Mutations in an antibody Fv directed at a cyclovirus Rep endonuclease domain

The target is the CRESS-DNA virus Rep endonuclease domain of the replication-associated protein from Human associated cyclovirus 1.

Target sequence: NSTVRRFCFTWNNYTELNYALCQEFIKKYCKYGIVGKELAPTTNTPHLQGFCNLQKPMRFSTIKKRLDNGIHIEKSMGSDTQNQTYCSKSGEFFEAGDP

Starting Fv, with its heavy chain (HC) and light chain (LC) each numbered sequentially: VH: QITLKESGPTLVKPTQTLTLTCTFSGFSLSTRGVLVSWIRQPPGKALEWLASIDHDDDKFNNPSLKSRLTVTKDTSKNQVVLTMTNMDPVDTATYYCARIYYFSPREAAIDIWGQGTLVTVSS VL: DIQMTQSPSSLSTSVGDRVTITCRASQDIINYLAWYQQKPGKAPKLLIYAADKLGSGVASRFSGSGSGTDFTFTISSLQPEDVATYFCQQLTVQSSTFGQGTKLEIK

This is the structural model for those sequences.
Amino acid sequence: NSTVRRFCFTWNNYTELNYALCQEFIKKYCKYGIVGKELAPTTNTPHLQGFCNLQKPMRFSTIKKRLDNGIHIEKSMGSDTQNQTYCSKSGEFFEAGDP
Amino acid sequence: QITLKESGPTLVKPTQTLTLTCTFSGFSLSTRGVLVSWIRQPPGKALEWLASIDHDDDKFNNPSLKSRLTVTKDTSKNQVVLTMTNMDPVDTATYYCARIYYFSPREAAIDIWGQGTLVTVSS
Amino acid sequence: DIQMTQSPSSLSTSVGDRVTITCRASQDIINYLAWYQQKPGKAPKLLIYAADKLGSGVASRFSGSGSGTDFTFTISSLQPEDVATYFCQQLTVQSSTFGQGTKLEIK
């Protein structure tokens, strides 16, 4: 119920529609955002790793409603550039805005 | 080298307010990537996270204790202060201040702990 | 609220033995899991972060694995100085929960 401006998220077992939704969320609400496709190292579970620097603060509950109630989400302790490096490590990702 | 040290009273009466100060050196709470956290451990029992504070002055509290806890910082003095109201004998514990460090944007742990201070709440 | 359940609660083994301690989270915590060693009268010491990464200066006989809800901590060959209580911790910026601990002794 607290608000956050800069957050990171993980979305396990995503579909291509989920990935497209993240891209639209980033385009609409972020001054910088990135989402990458990854596999979990031990379970080989496909997941999205994302980071958003929002134009305006948003409640965690609102973010979950707009993306998915099951995503893991937390305030980001990394810079935009650190998150860019982290979320792009697989080579398949979408980003928009200026870090 | 990085250190954290807890200071404050070691004996508190029931209903009183406990104030503990964490003084740290070797790092700053002025930039992102670290938090200072308070954790307690009753004798012979598990560790319990109390509260954390970050560089933005955002505060994170254990929801079971949130009405009793206040955490503040003074970045210029490298100090973080915990206040816990309405102390009770069940709150007798060793209180630790500790640094949460982010090894990457998603990978954190408490990498440095203070030595701890035993606070006894006498009935 | 996330609950962390450790198993076993205590363990007595011999020097040189392989030690395995498990931690189960009540919900998916990805790899947001650390392991600590605590000796009597001392503050905990970080051993493992991010479920499987070795802390700075930590001996290579210590290791961790797992993701999601099931996590394992291993000492490959128990040494006398490893007598301690071991704790897992789920940790995000917003919250943290510790396991109840596993007391390790040498028989």

All structures and all effects of sequence changes described here are computational predictions rather than measurements.

For the HC E107→Y mutant, predicted affinity for the target stays level with that of the starting design. The glutamate, in CDR-H3, only grazes target Y86, whereas the tyrosine forms a hydrogen bond with it. The added bond brings no evident benefit, and the starting design remains the running best.

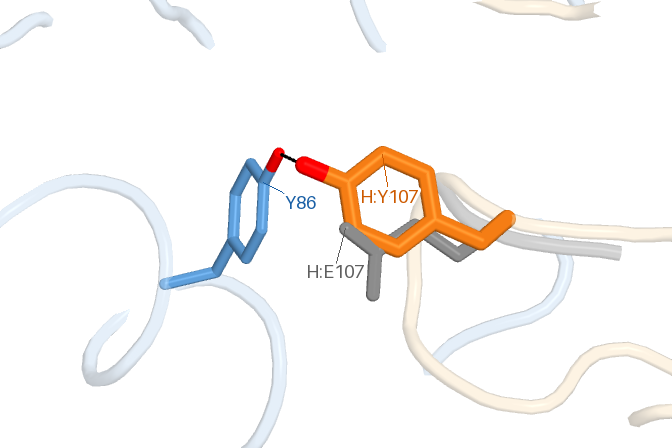
HC E107→Y beside target Y86, with the old side chain in gray, the new one in orange and the target in blue. These views use one predicted model apiece and draw its polar contacts as dashes; the text follows the consensus of the predictions, so the two can differ.

The binder is next changed by HC R32→G, and predicted binding is impaired. This CDR-H1 arginine lies along the target loop formed by M77, G78 and S79, close to the like charge of target R6. Glycine removes that charge but keeps only a faint contact with M77. The lost packing appears to outweigh any relief from repulsion, so arginine is retained.

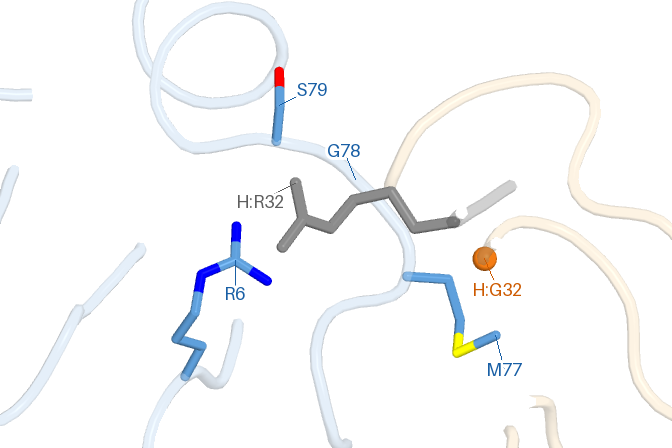
HC R32→G with target R6, M77, G78 and S79.

The mutation HC R106→W has an unfavorable effect on modelled binding. From CDR-H3, arginine rests against target C8 and Y86 and hydrogen bonds to Q49 and the backbone of F9 and G50. Tryptophan contacts target C8, Q49, G50, Y86 and C87 and bonds to T10 instead, while LC D28 loses its hydrogen bond to target N12. The bulky ring may fit too poorly to repay the polar contacts it displaces, and it is not kept.

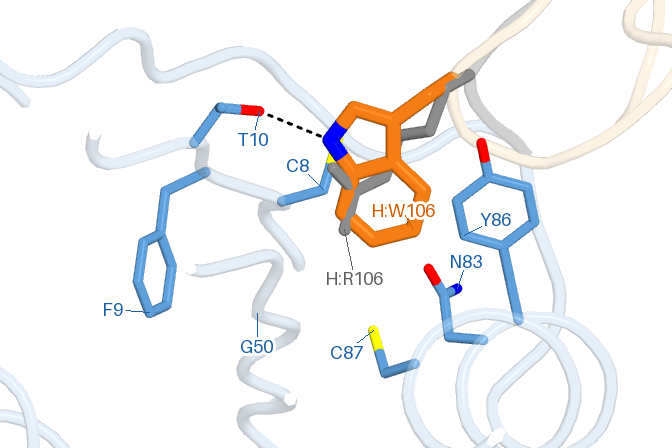
HC R106→W among target C8, F9, T10, G50, Y86 and C87.

For the HC L35→G mutant, the computed strength of binding shrinks sharply. Leucine at this CDR-H1 position presses against target M77, a natural pairing of hydrophobic side chains. With glycine, the complex cannot be modelled reliably, so there are no new contacts to interpret. Leucine plausibly helps to seat the methionine, and it stays.

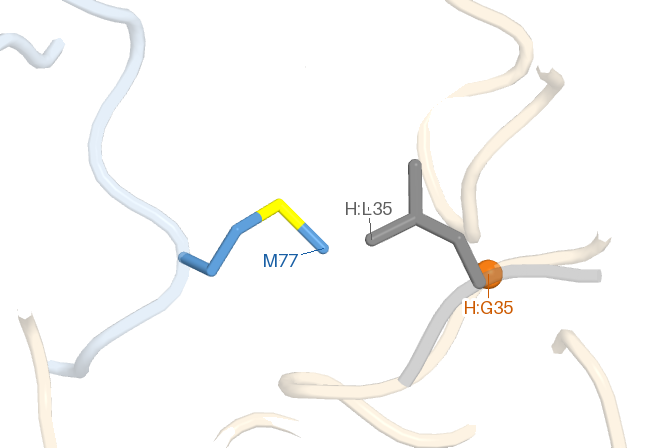
HC L35→G with target M77.

After HC D54→I, the binder is expected to bind far more loosely. The aspartate joins HC D56 and D58, its CDR-H2 neighbors, in forming salt bridges with target K75. Isoleucine offers only nonpolar contact with K75 and M77, and LC V93 loses its backbone hydrogen bond to target E74. Although HC D58 and F60 now also lean on the lysine, packing seems a poor substitute for pairing its charge. The mutation is discarded.

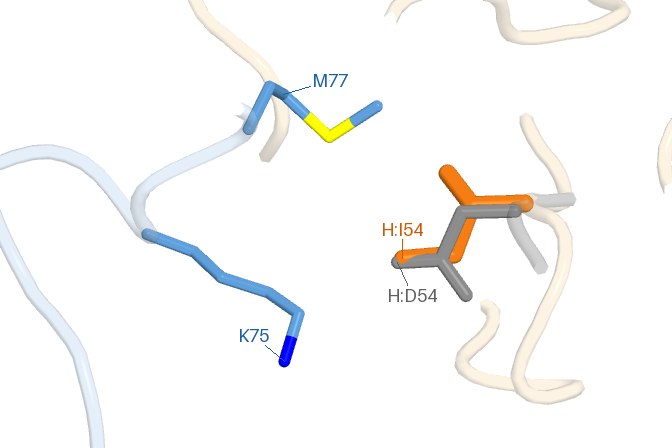
HC D54→I with target K75 and M77.

For the HC L35→Y mutant, predicted affinity falls far below that of the running best. Despite its size, tyrosine makes much less contact with target M77 than leucine does. Changes spread across the interface, with HC R32 losing contact with target G78, HC P105 with target Y86 and LC I30 with target H72. Together with the glycine result, this suggests a site that needs a hydrophobic side chain of moderate size, and leucine is again retained.

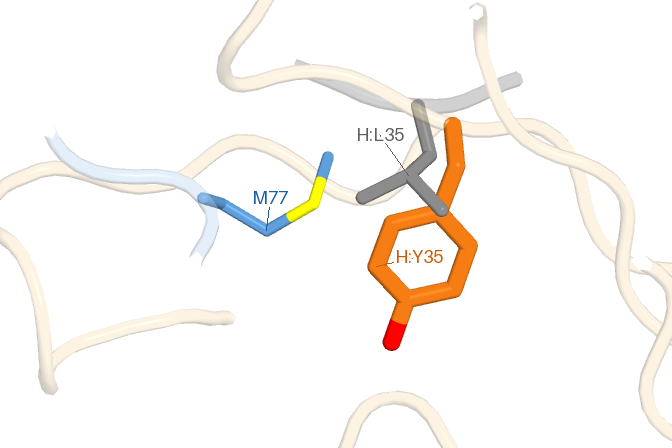
HC L35→Y with target M77.

The binder is changed by LC I30→L, and a slight enhancement of binding is predicted. Both isomers lie against target T10 and H72 from CDR-L1, so the contacts do not explain the gain, although moving the branch point away from the backbone may ease the fit. This mutant becomes the running best.

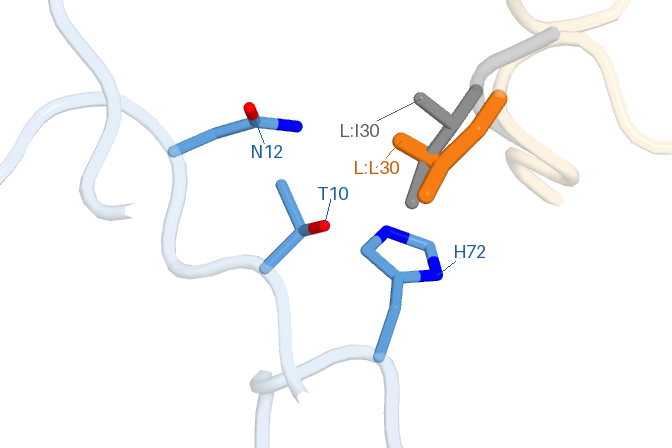
LC I30→L with target T10, N12 and H72.

The computed effect of HC R106→F on binding is slightly favorable. In the running best, arginine hydrogen bonds to target Q49, N83 and the G50 backbone. Phenylalanine gives up these bonds and nestles among target C8, Q49, Y86 and C87, while a main-chain hydrogen bond appears between HC G33 and target M77. A ring more compact than tryptophan apparently suits this pocket well enough to offset the lost bonds. The mutation is carried forward.

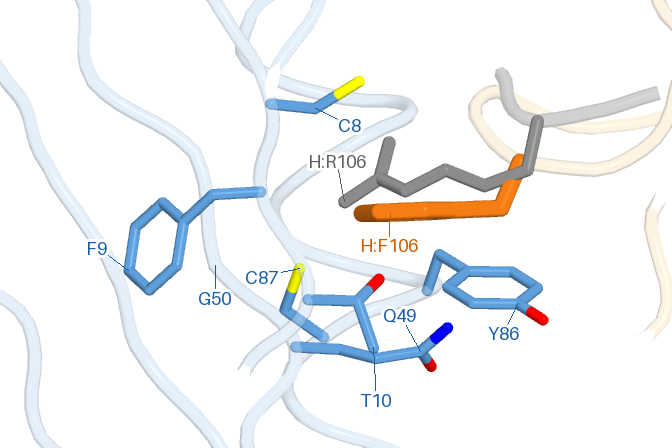
HC R106→F among target C8, Q49, G50, Y86 and C87.

For the HC G33→L + HC Y102→F + LC Q94→S mutant, the predicted strength of binding persists. HC L33, in CDR-H1, keeps the main-chain bond to target M77 and reaches Q82, and HC F102, in CDR-H3, meets M77 as tyrosine did. In CDR-L3, serine trades glutamine's bond to the target I73 backbone and its packing against E74 for a hydrogen bond to E74, while LC V93 loses its hold on that glutamate. Gains and losses may cancel, and the combination is not adopted.

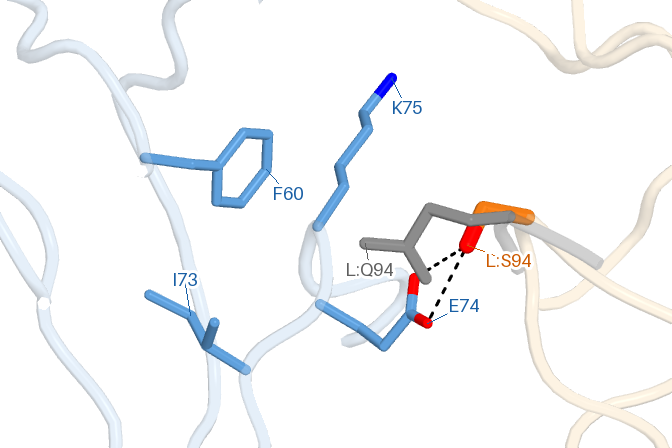
LC Q94→S with target F60, I73, E74 and K75.

After HC H55→R, the binder is predicted to bind more loosely. The CDR-H2 histidine only brushes target K75 and M77, and arginine finds no lasting partner on the target. The main-chain bond from HC G33 to target M77 also disappears. A positive charge among the aspartates that engage K75 may weaken their attraction for it, and histidine is kept.

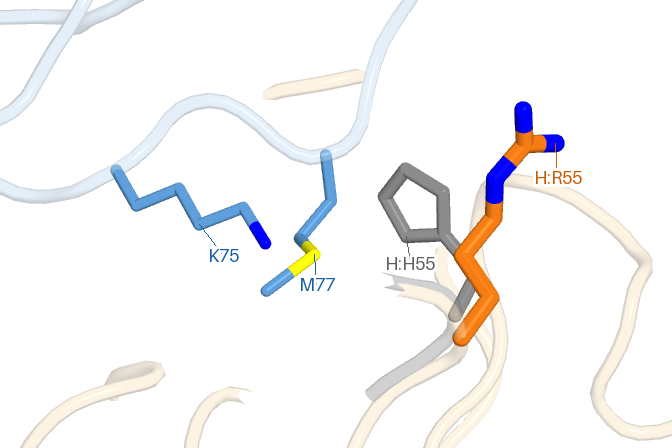
HC H55→R with target K75 and M77.

For the LC V93→L mutant, modelled affinity relative to the running best rises slightly. Leucine preserves this CDR-L3 position's backbone hydrogen bond to target E74 and its contacts with E74 and M77, and extends to K75. Beside it, LC T92 and the backbone of LC Q94 gain hydrogen bonds to E74. The longer side chain probably covers this stretch of the target more fully, and it joins the running best.

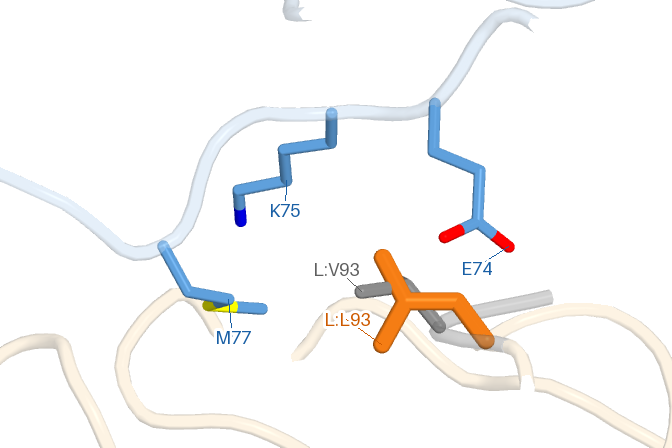
LC V93→L with target E74, K75 and M77.

The binder is changed by HC G33→L alone, with no net effect on predicted binding. Glycine now has only marginal contact with target M77, whereas leucine restores the main-chain bond and reaches target Q82. However, LC Y32 loses its hydrogen bond to target T10, and LC T92 and Q94 lose theirs to target E74. These losses may balance the gain, and the running best is unchanged.

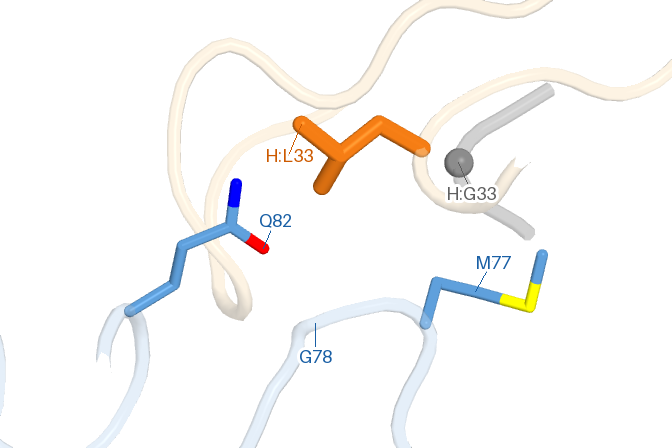
HC G33→L with target M77, G78 and Q82.

The combination HC G33→L + HC S104→T + LC Y32→K is favorable for predicted binding. HC L33 again bonds to the target M77 backbone and touches Q82, and HC T104, in CDR-H3, lies against target Y86 as serine did. In CDR-L1, tyrosine's bond to target T10 and contact with H72 give way to a lysine that scarcely reaches E74. Longer-range attraction to that glutamate could help, as could threonine's extra methyl group. Leucine alone is neutral and the other mutations are not tested separately, so the gain belongs to the set, which is carried forward whole.

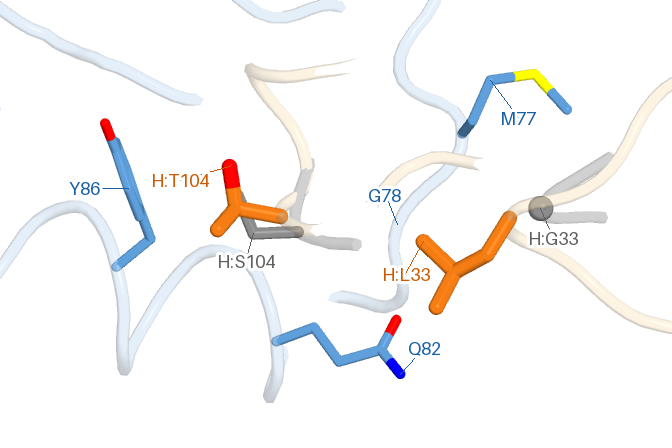
HC G33→L + HC S104→T with target M77, G78, Q82 and Y86.

For the HC P105→T mutant, the computed strength of binding holds steady. The CDR-H3 proline touches target G78 and the helical residues Q82, N83 and Y86. Threonine covers only Q82 and N83 but adds a hydrogen bond to N83, which may compensate for the narrower contact. Proline remains in the running best.

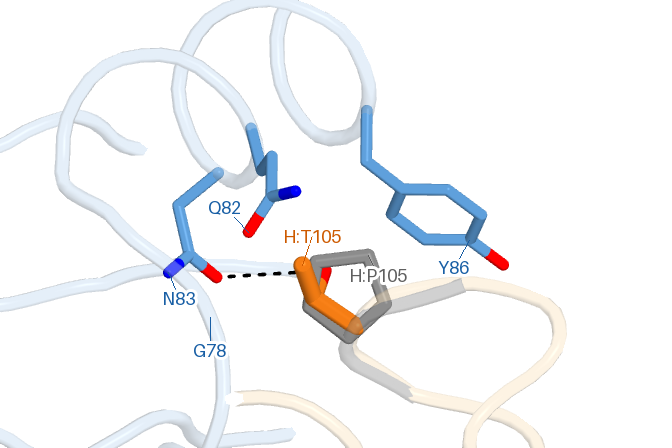
HC P105→T with target G78, Q82, N83 and Y86.

After HC D54→E + HC D58→Y + LC L93→Y, much looser binding is expected. HC E54 preserves the salt bridge to target K75, but HC Y58 abandons its own and engages target S2. LC Y93 still touches target E74, K75 and M77, exchanging the backbone bond to E74 for a hydrogen bond to K75. A new salt bridge from LC K32 to target E74 does not rescue the mutant. Weaker charge pairing around K75 is a plausible cause, though no mutation can be blamed individually, and none is kept.

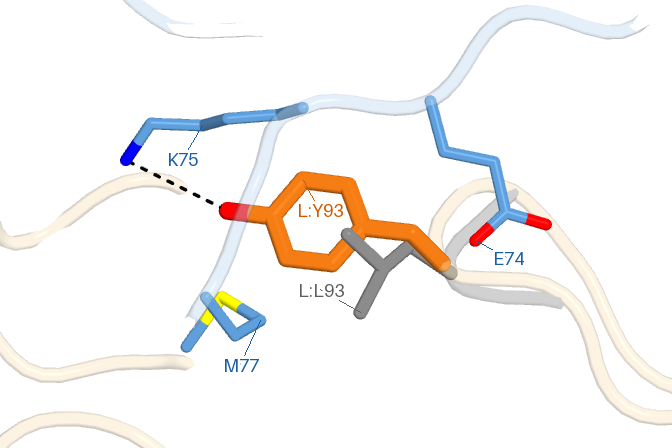
LC L93→Y with target E74, K75 and M77.

For the HC F106→Y mutant, predicted affinity falls slightly relative to the running best. Tyrosine retains the ring's contacts with target C8, Q49, Y86 and C87 and adds a hydrogen bond to the G50 backbone, while HC L33 loses contact with target Q82. Stripping water from the hydroxyl may cost more than the bond returns, so phenylalanine stays.

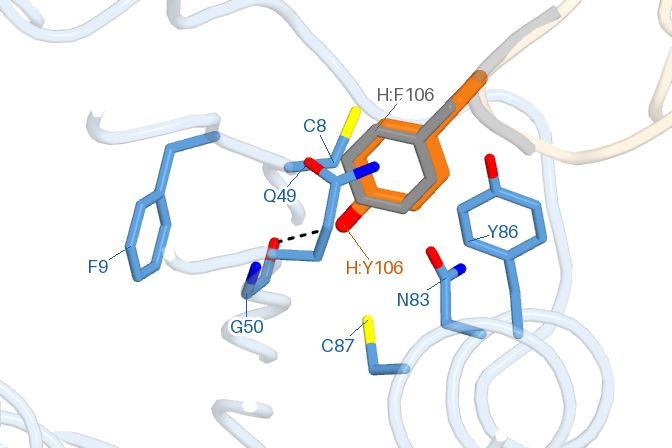
HC F106→Y among target C8, Q49, G50, Y86 and C87.

The binder is changed by LC D28→N, and modelled binding shows no net change. Asparagine keeps this CDR-L1 position's contact with target H72 but loses the hydrogen bond to target N12. Neither that bond nor the negative charge seems to contribute much, and the running best keeps its aspartate.

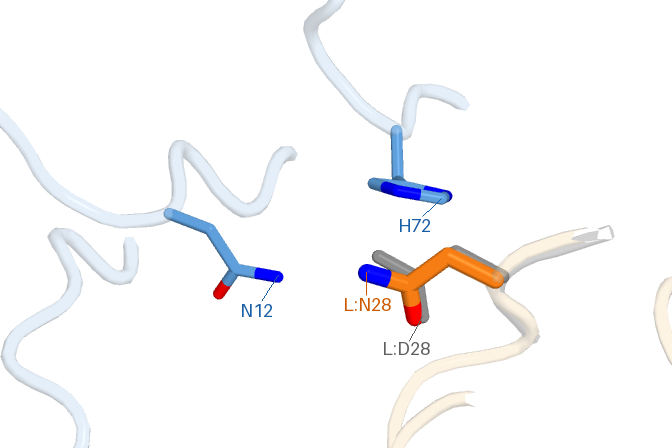
LC D28→N with target N12 and H72.

The predicted effect of HC R32→M on binding is neutral. Methionine maintains the contacts with target G78 and S79, adds M77 and removes the positive charge near target R6. Since glycine is unfavorable here, a long side chain covering the loop appears to matter more than its charge. The mutation is not adopted.

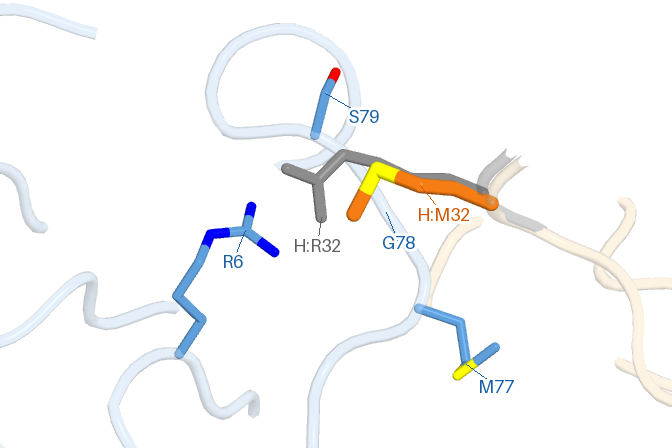
HC R32→M with target R6, M77, G78 and S79.

The best design overall carries HC G33→L + HC S104→T + HC R106→F + LC I30→L + LC Y32→K + LC V93→L. Its interface is modelled with confidence, and it is predicted to bind far better than the starting design.

Final sequence: VH: QITLKESGPTLVKPTQTLTLTCTFSGFSLSTRLVLVSWIRQPPGKALEWLASIDHDDDKFNNPSLKSRLTVTKDTSKNQVVLTMTNMDPVDTATYYCARIYYFTPFEAAIDIWGQGTLVTVSS VL: DIQMTQSPSSLSTSVGDRVTITCRASQDILNKLAWYQQKPGKAPKLLIYAADKLGSGVASRFSGSGSGTDFTFTISSLQPEDVATYFCQQLTLQSSTFGQGTKLEIK

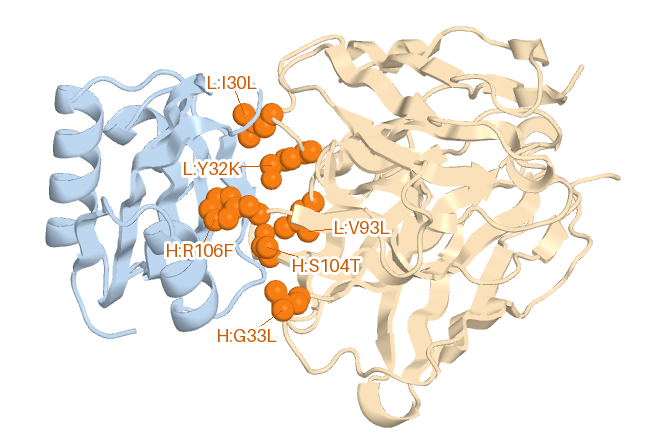
The whole final complex, with the target in pale blue, the binder in pale orange and the side chains that differ from the start as orange spheres.

The predictions favor a binder organized around target K75 and M77. The lysine calls for an acidic patch, supplied by HC D54, D56 and D58. The methionine calls for close hydrophobic contact, supplied by HC L35, HC Y102 and LC L93, with leucine strongly preferred to glycine or tyrosine at HC 35. Backbone hydrogen bonds from HC L33 to target M77 and from LC L93 to target E74 flank these contacts, and a long side chain at HC 32, either arginine or methionine, covers target G78 and S79.

At the pocket formed by target C8, Q49, Y86 and C87, the predictions modestly favor a compact, nonpolar aromatic ring, HC F106, with HC T104 and P105 lying along the adjoining helix. Leucine is slightly preferred at LC 30, over target T10 and H72, and at LC 93. HC L33, HC T104 and LC K32 are supported only as a group.

The changes to avoid are those that remove acidic partners from target K75, introduce arginine among them at HC 55, greatly shrink or enlarge HC 35, strip the side chain from HC 32, or put a larger or more polar ring at HC 106. An extra hydrogen bond at HC 105, 106 or 107 does not by itself improve predicted binding, which appears to depend more on paired charge at K75 and well-fitted nonpolar side chains.